# Tuning an antibody against a LytTR-type domain

The target was an HTH LytTR-type domain-containing protein from Sporanaerobium hydrogeniformans, possibly just one domain of it.

Target sequence: MTTKNKQLQVAVSRILYADYQDRCVCIHLKDCTVPVSGSFATLCGLLGPYPQFQPCFKGVLVNLKEVRELGGDSLVLKNGERLPVSRRLQRQVQQQRLSLAEGSLRGEWL

Starting antibody Fv: VH: DVQLQESGPSLVKPSQTLSLTCSVTGDSIRSDDWSWIRKFPGNRLEYMGFVFSSEFTYYNPSLKSRISITRDTSKNQYYLDLNSVTTEDTATYYCANVDDFYWGQGTLVTVSA VL: DIVLTQSPATLSVTPGNSVSLSCRASQSVGNYLHWYQQKSHESPRLLIKYATTLQSGIPSRFSGSGSGTDFTLSINSVETEDFGMYFCQQDLSRLDTFGGGTKLEIK

Predicted structure:
């Protein structure tokens, strides 16, 4: 499955995070926010082939390539925005971010 | 080993603020999200919201103008304030950590003139 | 809101028989669907987490199946202690929602 459905025609590299709150499934881009029709679970499935996307909190899927700082219970995106990181997801987020850093040395994630 | 216990008044008059305390033992409320849930007469359950930190708090949109959930990490307690109550707010109120599936005993709050 | 619809509202069964309880979600919740039992004057008791995972300490006669929008709780050979209310709950988003419940009662 690719990210080529009509509502995900944006380049994956422009996505900061996706979330589901206040009855809105939304993709947050560097320059705007795009509401998505369909379920958050479906959106997560569409982004699943891209290893930079990780759940960090219930209803939040973050692009780890866009994280500037990763703390224990929160992270800071390159645009300065802060997102929570739940206790049960902290290890997975940390490990996947390290995995992406190792992959970048091989040029697969340019 | 983790225990949650609700405390507060069992009777509140309409238009007043319902205030409850959840006391937590066996875990620290400094980490993770800590929730309030209520059960109405007739067995309908409603998620009210959580506190994670002052920056990351969530409230059910149906309650957003009336609800506040706060915490005091030094006492390992978190709190519910529900403003401007009506008889429709009569329910059993639970504190819970839903992510780890811990629930308090529940406390019945009746809103009556 | 993600609406969870449980059916039937009431299920009457003779002890020893098996039953299935349904929970349907208005949109996909993946496997973020949990089952609880609640008896009168008690807090909810977790039975099944993540659609299919039996909680530690819960009898193996309980099982969960399904994903996405259609979920089933099965009780093989119902015992008298199993009578009470059963709820499904989803926590895919920050707004958890609950089903209306199924009352399991003696026939």
């Amino acid at each position: 499955m690719t990210t080529k459905n009509k509502q995900l025609q944006v380049a994956v590299s422009r996505i900061l995070y996706a979330d589901y709150q206040d009855r809105c499934v939304c993709i947050h881009l560097k320059d705007c926010t795009v509401p998505v029709s369909g379920s958050f679970a479906t959106l997560c499935g569409l982004l699943g082939p891209y290893p930079q996307f990780q759940p960090c909190f219930k209803g939040v899927l973050v692009n780890l390539k866009e994280v500037r700082e990763l703390g224990g219970d929160s992270l800071v995106l390159k645009n300065g925005e802060r997102l929570p990181v739940s206790r049960r997801l902290q290890r997975q987020v940390q490990q996947q971010r390290l995995s992406l850093a190792e992959g970048s040395l091989r040029g697969e994630w340019l | 080993d983790v225990q949650l216990q609700e405390s507060g008044p069992s009777l509140v008059k309409p238009s007043q603020t319902l205030s409850l305390t959840c006391s937590v033992t066996g875990d620290s409320i400094r980490s993770d999200d800590w929730s309030w849930i209520r059960k109405f007469p007739g067995n309908r359950l409603e998620y009210m919201g959580f506190v994670f930190s002052s920056e990351f708090t969530y409230y059910n949109p149906s309650l957003k103008s009336r609800i506040s959930i706060t915490r005091d990490t030094s006492k390992n307690q978190y709190y519910l304030d529900l403003n401007s109550v009506t008889t429709e707010d009569t329910a059993t109120y639970y504190c819970a950590n839903v992510d780890d599936f811990y629930w308090g005993q529940g406390t019945l709050v009746t809103v009556s003139a | 809101d993600i609406v969870l619809t449980q059916s039937p509202a009431t299920l009457s069964v003779t002890p020893g028989n098996s039953v299935s309880l349904s929970c349907r979600a208005s949109q996909s919740v993946g496997n973020y669907l949990h089952w609880y039992q609640q008896k009168s004057h008690e807090s909810p008791r977790l039975l099944i987490k993540y659609a299919t995972t039996l909680q530690s300490g819960i009898p193996s006669r309980f099982s969960g199946s399904g994903s996405g929008t259609d979920f089933t709780l099965s009780i093989n050979s119902v015992e008298t202690e199993d009578f009470g209310m059963y709820f499904c709950q989803q926590d895919l988003s920050r707004l958890d929602t609950f089903g209306g419940g199924t009352k399991l009662e003696i026939k």

Numbering runs sequentially along each chain. Antibody residues are marked VH or VL, and unmarked residues belong to the target.

The site combined strand residues Y20, F57 and P84, helical F40, and several basic side chains, including K58, R82, R87 and R88. Each candidate was built on the best design so far, called the working design. All structures and binding outcomes here are predictions from modeled interfaces, not measurements.

## Candidate 1

VH S31->I, in CDR-H1, ranked lower. Serine and isoleucine both only grazed R87, so the contacts did not explain the drop. A greasy side chain may have suited this charged edge poorly.

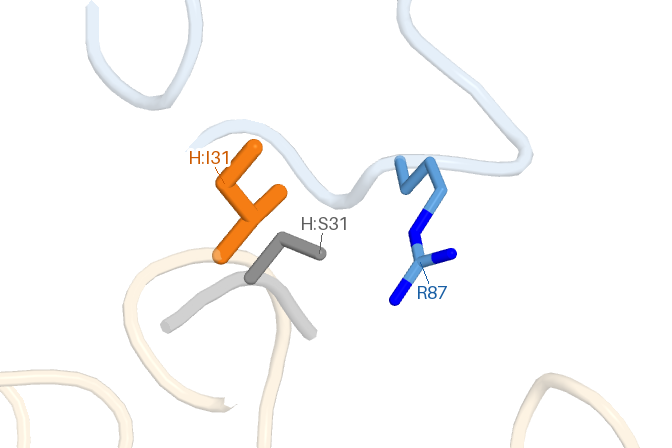
VH S31->I beside R87, with the old side chain gray, the new one orange and target residues blue. Only one of the repeated predictions is pictured each time, with dashes for its possible hydrogen bonds; the text counts only contacts that most of the models share.

## Candidate 2

Together, VH S31->P, VH F50->L and VL Y50->R ranked far lower, leaving no reliable pose. VH F50 had rested against F57, while VH S31 and VL Y50 had brushed R87 and R88, respectively. Proline might have strained CDR-H1, or arginine repelled R88, but neither was tested alone.

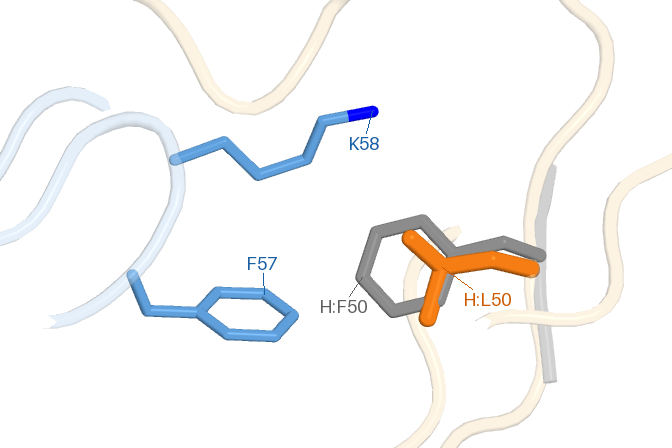
VH F50->L with F57 and K58.

## Candidate 3

VH D33->Q, VH F52->N and VL R94->E were predicted to be strongly deleterious, and the complex could not be modeled confidently. VH D33 and VH F52 had both leaned on F57, with VH F52 also covering D73 and P84. VL R94 had hydrogen-bonded to Q21. Disturbing them all at once may have removed too much support.

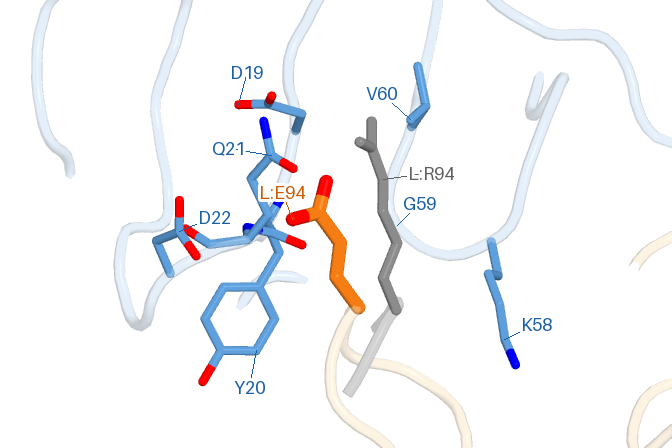
VL R94->E, overlaid on the working design's pose, near Q21, D22 and K58.

## Candidate 4

The CDR-H3 change VH N97->S ranked lower. Asparagine had only just reached R87, and serine made no lasting target contact. VH D33 also left F57, hinting that asparagine helped shape the neighboring loops.

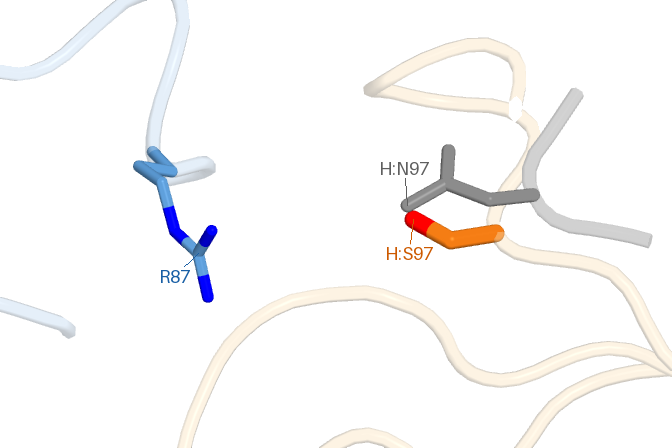
VH N97->S near R87.

## Candidate 5

VL S93->V, in CDR-L3, was predicted to be beneficial. Serine had packed against Y20 alone, whereas valine also reached F40 and G59. Its branched, nonpolar side chain probably filled this aromatic corner better.

VL R94 gained contact with F57 and a hydrogen bond to the K58 backbone, while VH D33 lost F57 and VL I2 lost Y20. The valine joined the working design.

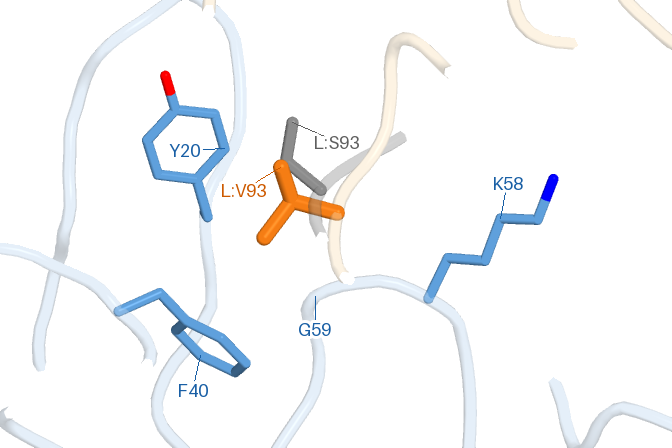
VL S93->V among Y20, F40, K58 and G59.

## Candidate 6

The CDR-H2 pair VH F50->M and VH F52->H was predicted to be neutral and was not kept. Methionine preserved the packing against F57. Histidine retained F57 and P84 and added hydrogen bonds to the D73 and V85 backbones. However, VH E55 lost its salt bridge to R82, and VH F56 slipped off R82 and L83, perhaps canceling the gains.

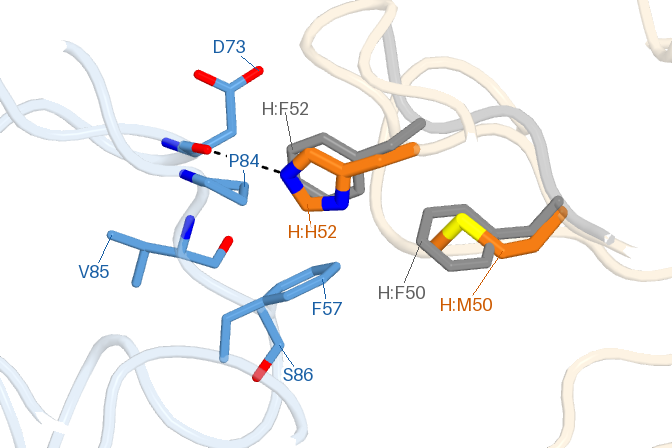
VH F50->M and VH F52->H with F57, D73, P84 and V85.

## Candidate 7

Combining VH D32->R with VH F56->E ranked far lower and gave no dependable pose. VH D32 had formed a salt bridge with R87, so arginine risked turning attraction into repulsion. Glutamate removed the ring lying across R82, L83 and P84. Either could have been responsible.

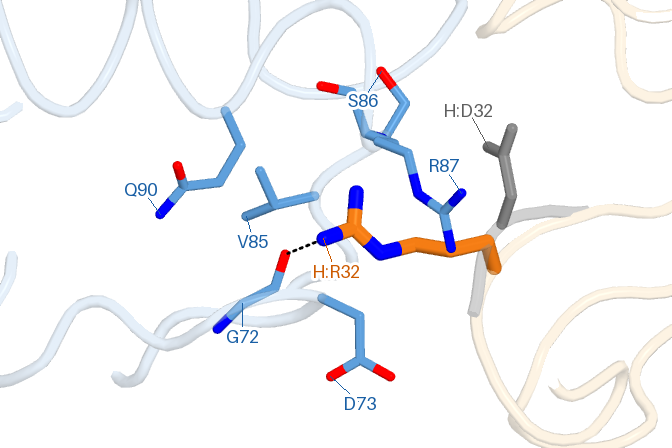
VH D32->R near D73, S86 and R87.

## Candidate 8

VH D99->N, in CDR-H3, left the ranking essentially unchanged and was set aside. Aspartate had paired with K58 and packed against R88, while asparagine only skimmed them. That salt bridge seemed dispensable, although a new hydrogen bond from VH S31 to R87 may have compensated.

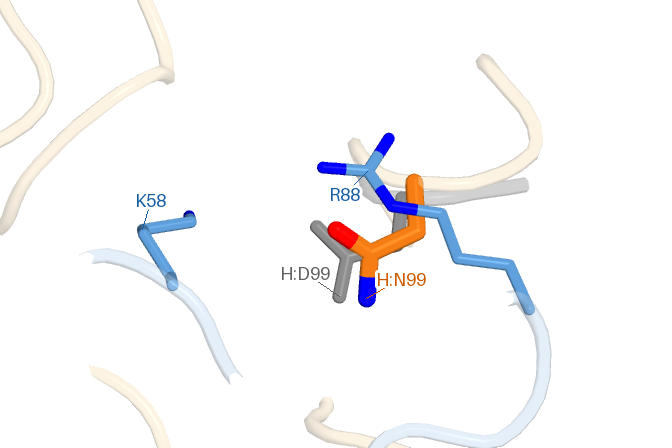
VH D99->N with K58 and R88.

## Candidate 9

VH F50->K, VL Y32->F and VL L92->V together ranked far lower, with no trustworthy pose. Lysine put a positive charge where a ring had met F57, next to K58. Valine shortened a side chain that had covered F40 and A41. Both were plausible liabilities, whereas VL Y32 had scarcely contacted R88.

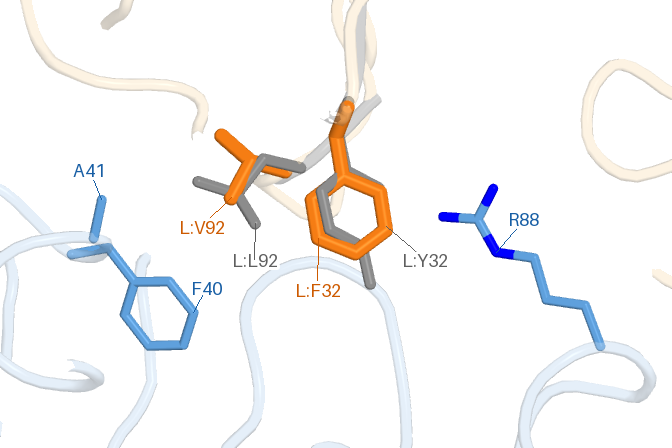
VL L92->V and VL Y32->F, overlaid on the working design's pose, with F40, A41 and R88.

## Candidate 10

With VH D33->E, VH F52->K and VL L92->F, the design ranked higher. Aspartate had only grazed K58, but the longer glutamate formed a salt bridge with it and packed against F57. Lysine kept the old ring's contacts with F57, D73 and P84, adding a salt bridge to D73 and a hydrogen bond to the V85 backbone.

VL F92, like leucine, covered F40 and A41 and made a backbone hydrogen bond with G59. Meanwhile, VH D99 let go of K58 and R88. All three changes entered the working design, their individual contributions unresolved.

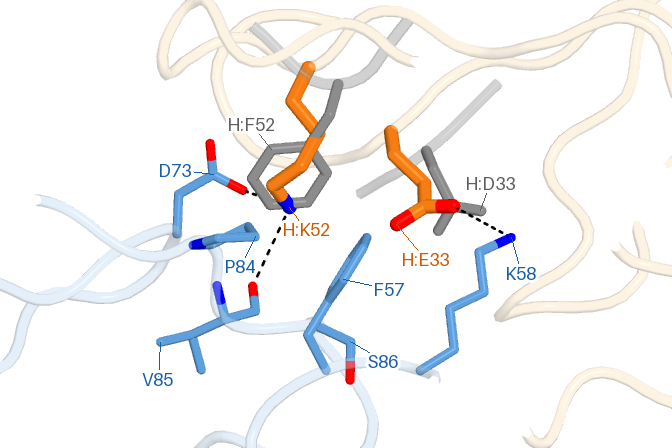
VH D33->E and VH F52->K with F57, K58, D73, P84 and V85.

## Candidate 11

VL R94->K was predicted to be neutral, so arginine stayed. Arginine had packed against Q21, F57 and K58, and lysine kept only K58. The extra contacts apparently added little.

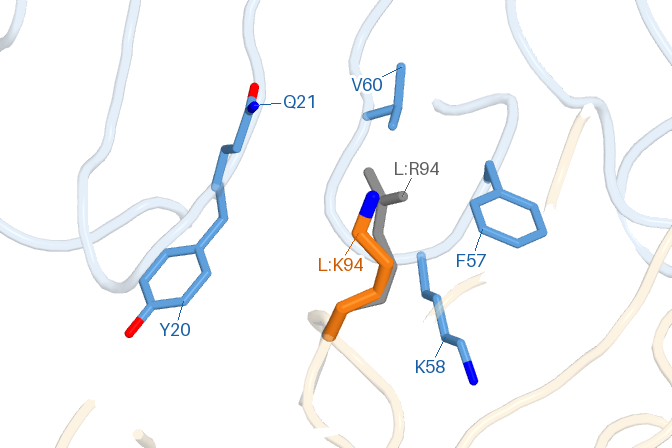
VL R94->K near Q21, F57 and K58.

## Candidate 12

VH F56->P with VH Y58->R, both in CDR-H2, was predicted to be deleterious. Proline gave up the packing across R82, L83 and P84. Arginine lost tyrosine's hydrogen bond to D22 and only brushed Q21. VH D99 replaced VH E33 as the salt-bridge partner of K58, suggesting a wider shift.

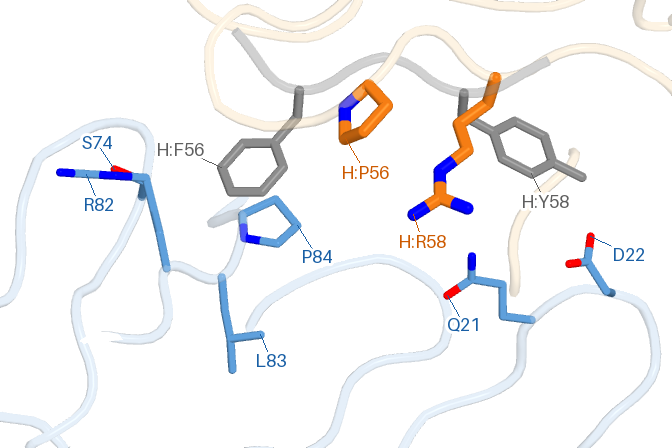
VH F56->P and VH Y58->R with Q21, D22, R82, L83 and P84.

## Candidate 13

On its own, VH Y58->F ranked about the same and was not adopted. Removing the hydroxyl ended the hydrogen bond to D22 and left no steady target contact. That bond therefore seemed an unlikely explanation for the previous candidate's drop.

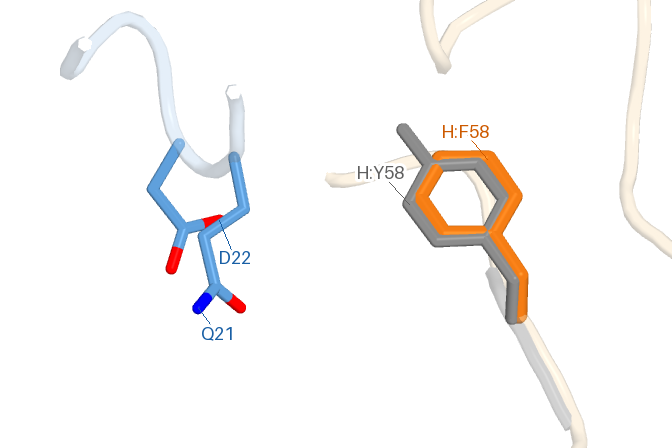
VH Y58->F beside Q21 and D22.

## Candidate 14

Pairing VH K52->H with VL Y32->F was predicted to be neutral, and the working design stood. Histidine retained lysine's packing and its hydrogen bond to V85, but not the D73 salt bridge. VL F32 rested against R88 just as tyrosine had. Neither that salt bridge nor the hydroxyl appeared essential.

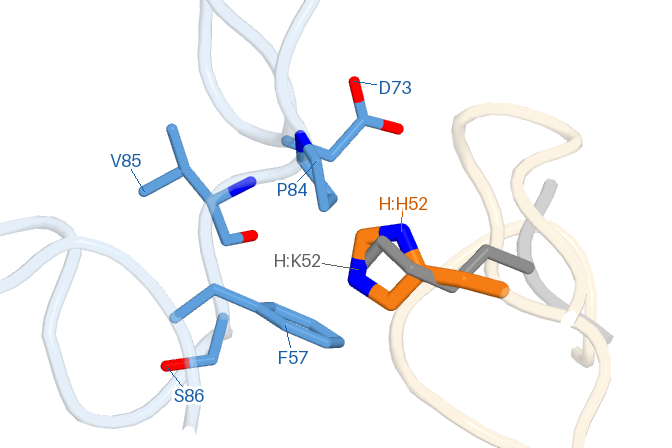
VH K52->H with F57, D73, P84 and V85.

## Candidate 15

VH K52->R made no clear difference to the ranking, so lysine remained. Arginine lost the F57 packing and D73 salt bridge, but stayed on P84 and hydrogen-bonded to the D73 and V85 backbones. Those backbone bonds may have offset the losses, which included the VH E33 salt bridge to K58.

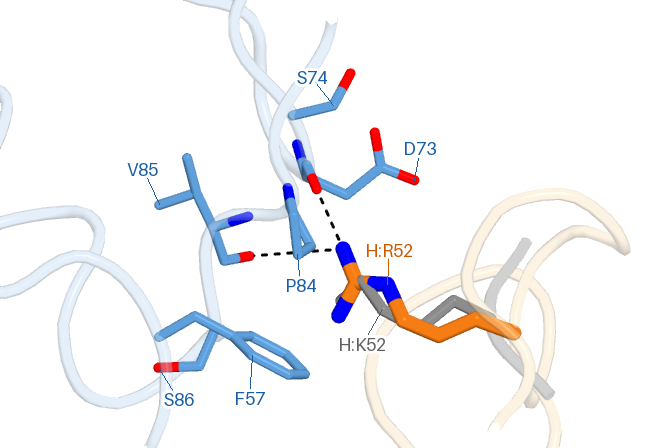
VH K52->R with F57, D73, P84 and V85.

## Candidate 16

VH S53->G together with VL R94->A ranked higher. Glycine, like serine, only skirted D73. Alanine kept the contact with K58 and shed Q21 and F57.

Elsewhere, VH D32 gained a backbone hydrogen bond to D73, framework residue VH Y47 hydrogen-bonded to K58, and VH E55 packed against R82. Smaller side chains may have let the loops settle, and removing a positive charge near K58 may have helped, though neither change was isolated. Both were kept.

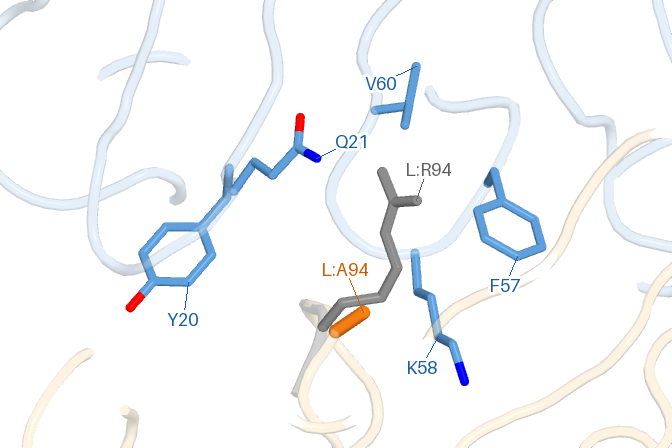
VL R94->A near Q21, F57 and K58.

## The resulting design

Candidate 16 was the best overall, ranking far higher than the start, with a confidently predicted interface. It carried VH D33->E, VH F52->K, VH S53->G, VL L92->F, VL S93->V and VL R94->A.

Final sequence: VH: DVQLQESGPSLVKPSQTLSLTCSVTGDSIRSDEWSWIRKFPGNRLEYMGFVKGSEFTYYNPSLKSRISITRDTSKNQYYLDLNSVTTEDTATYYCANVDDFYWGQGTLVTVSA VL: DIVLTQSPATLSVTPGNSVSLSCRASQSVGNYLHWYQQKSHESPRLLIKYATTLQSGIPSRFSGSGSGTDFTLSINSVETEDFGMYFCQQDFVALDTFGGGTKLEIK

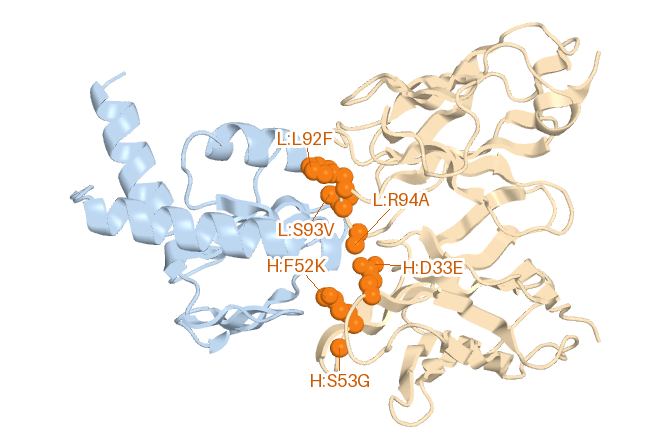
The final complex, with the target pale blue, the antibody pale orange and the changed side chains as orange spheres.

## What this target wants

The predictions favored nonpolar packing surrounded by acids. VL V93 fitted against Y20, F40 and G59, the only improvement traced to a single change. VL F92 covered F40 and A41, VH F50 met F57, and VH F56 lay across R82, L83 and P84.

Acidic side chains matched the basic residues: VH D27, VH D32 and VH D100 at R87; VH E33 and VL D96 at K58; VH E55 at R82; and VH D99 and VL D91 at R88. VH position 52 accepted lysine, histidine or arginine, each touching P84 and hydrogen-bonding to the V85 backbone. Small residues at VH 53 and VL 94 were favored as a pair.

The predictions argued against isoleucine at VH 31 and serine at VH 97. More tentatively, since these changes came in combinations, they also discouraged positive charge at VH 32 or VH 50, losing the ring at VH 56, and shrinking VL 92.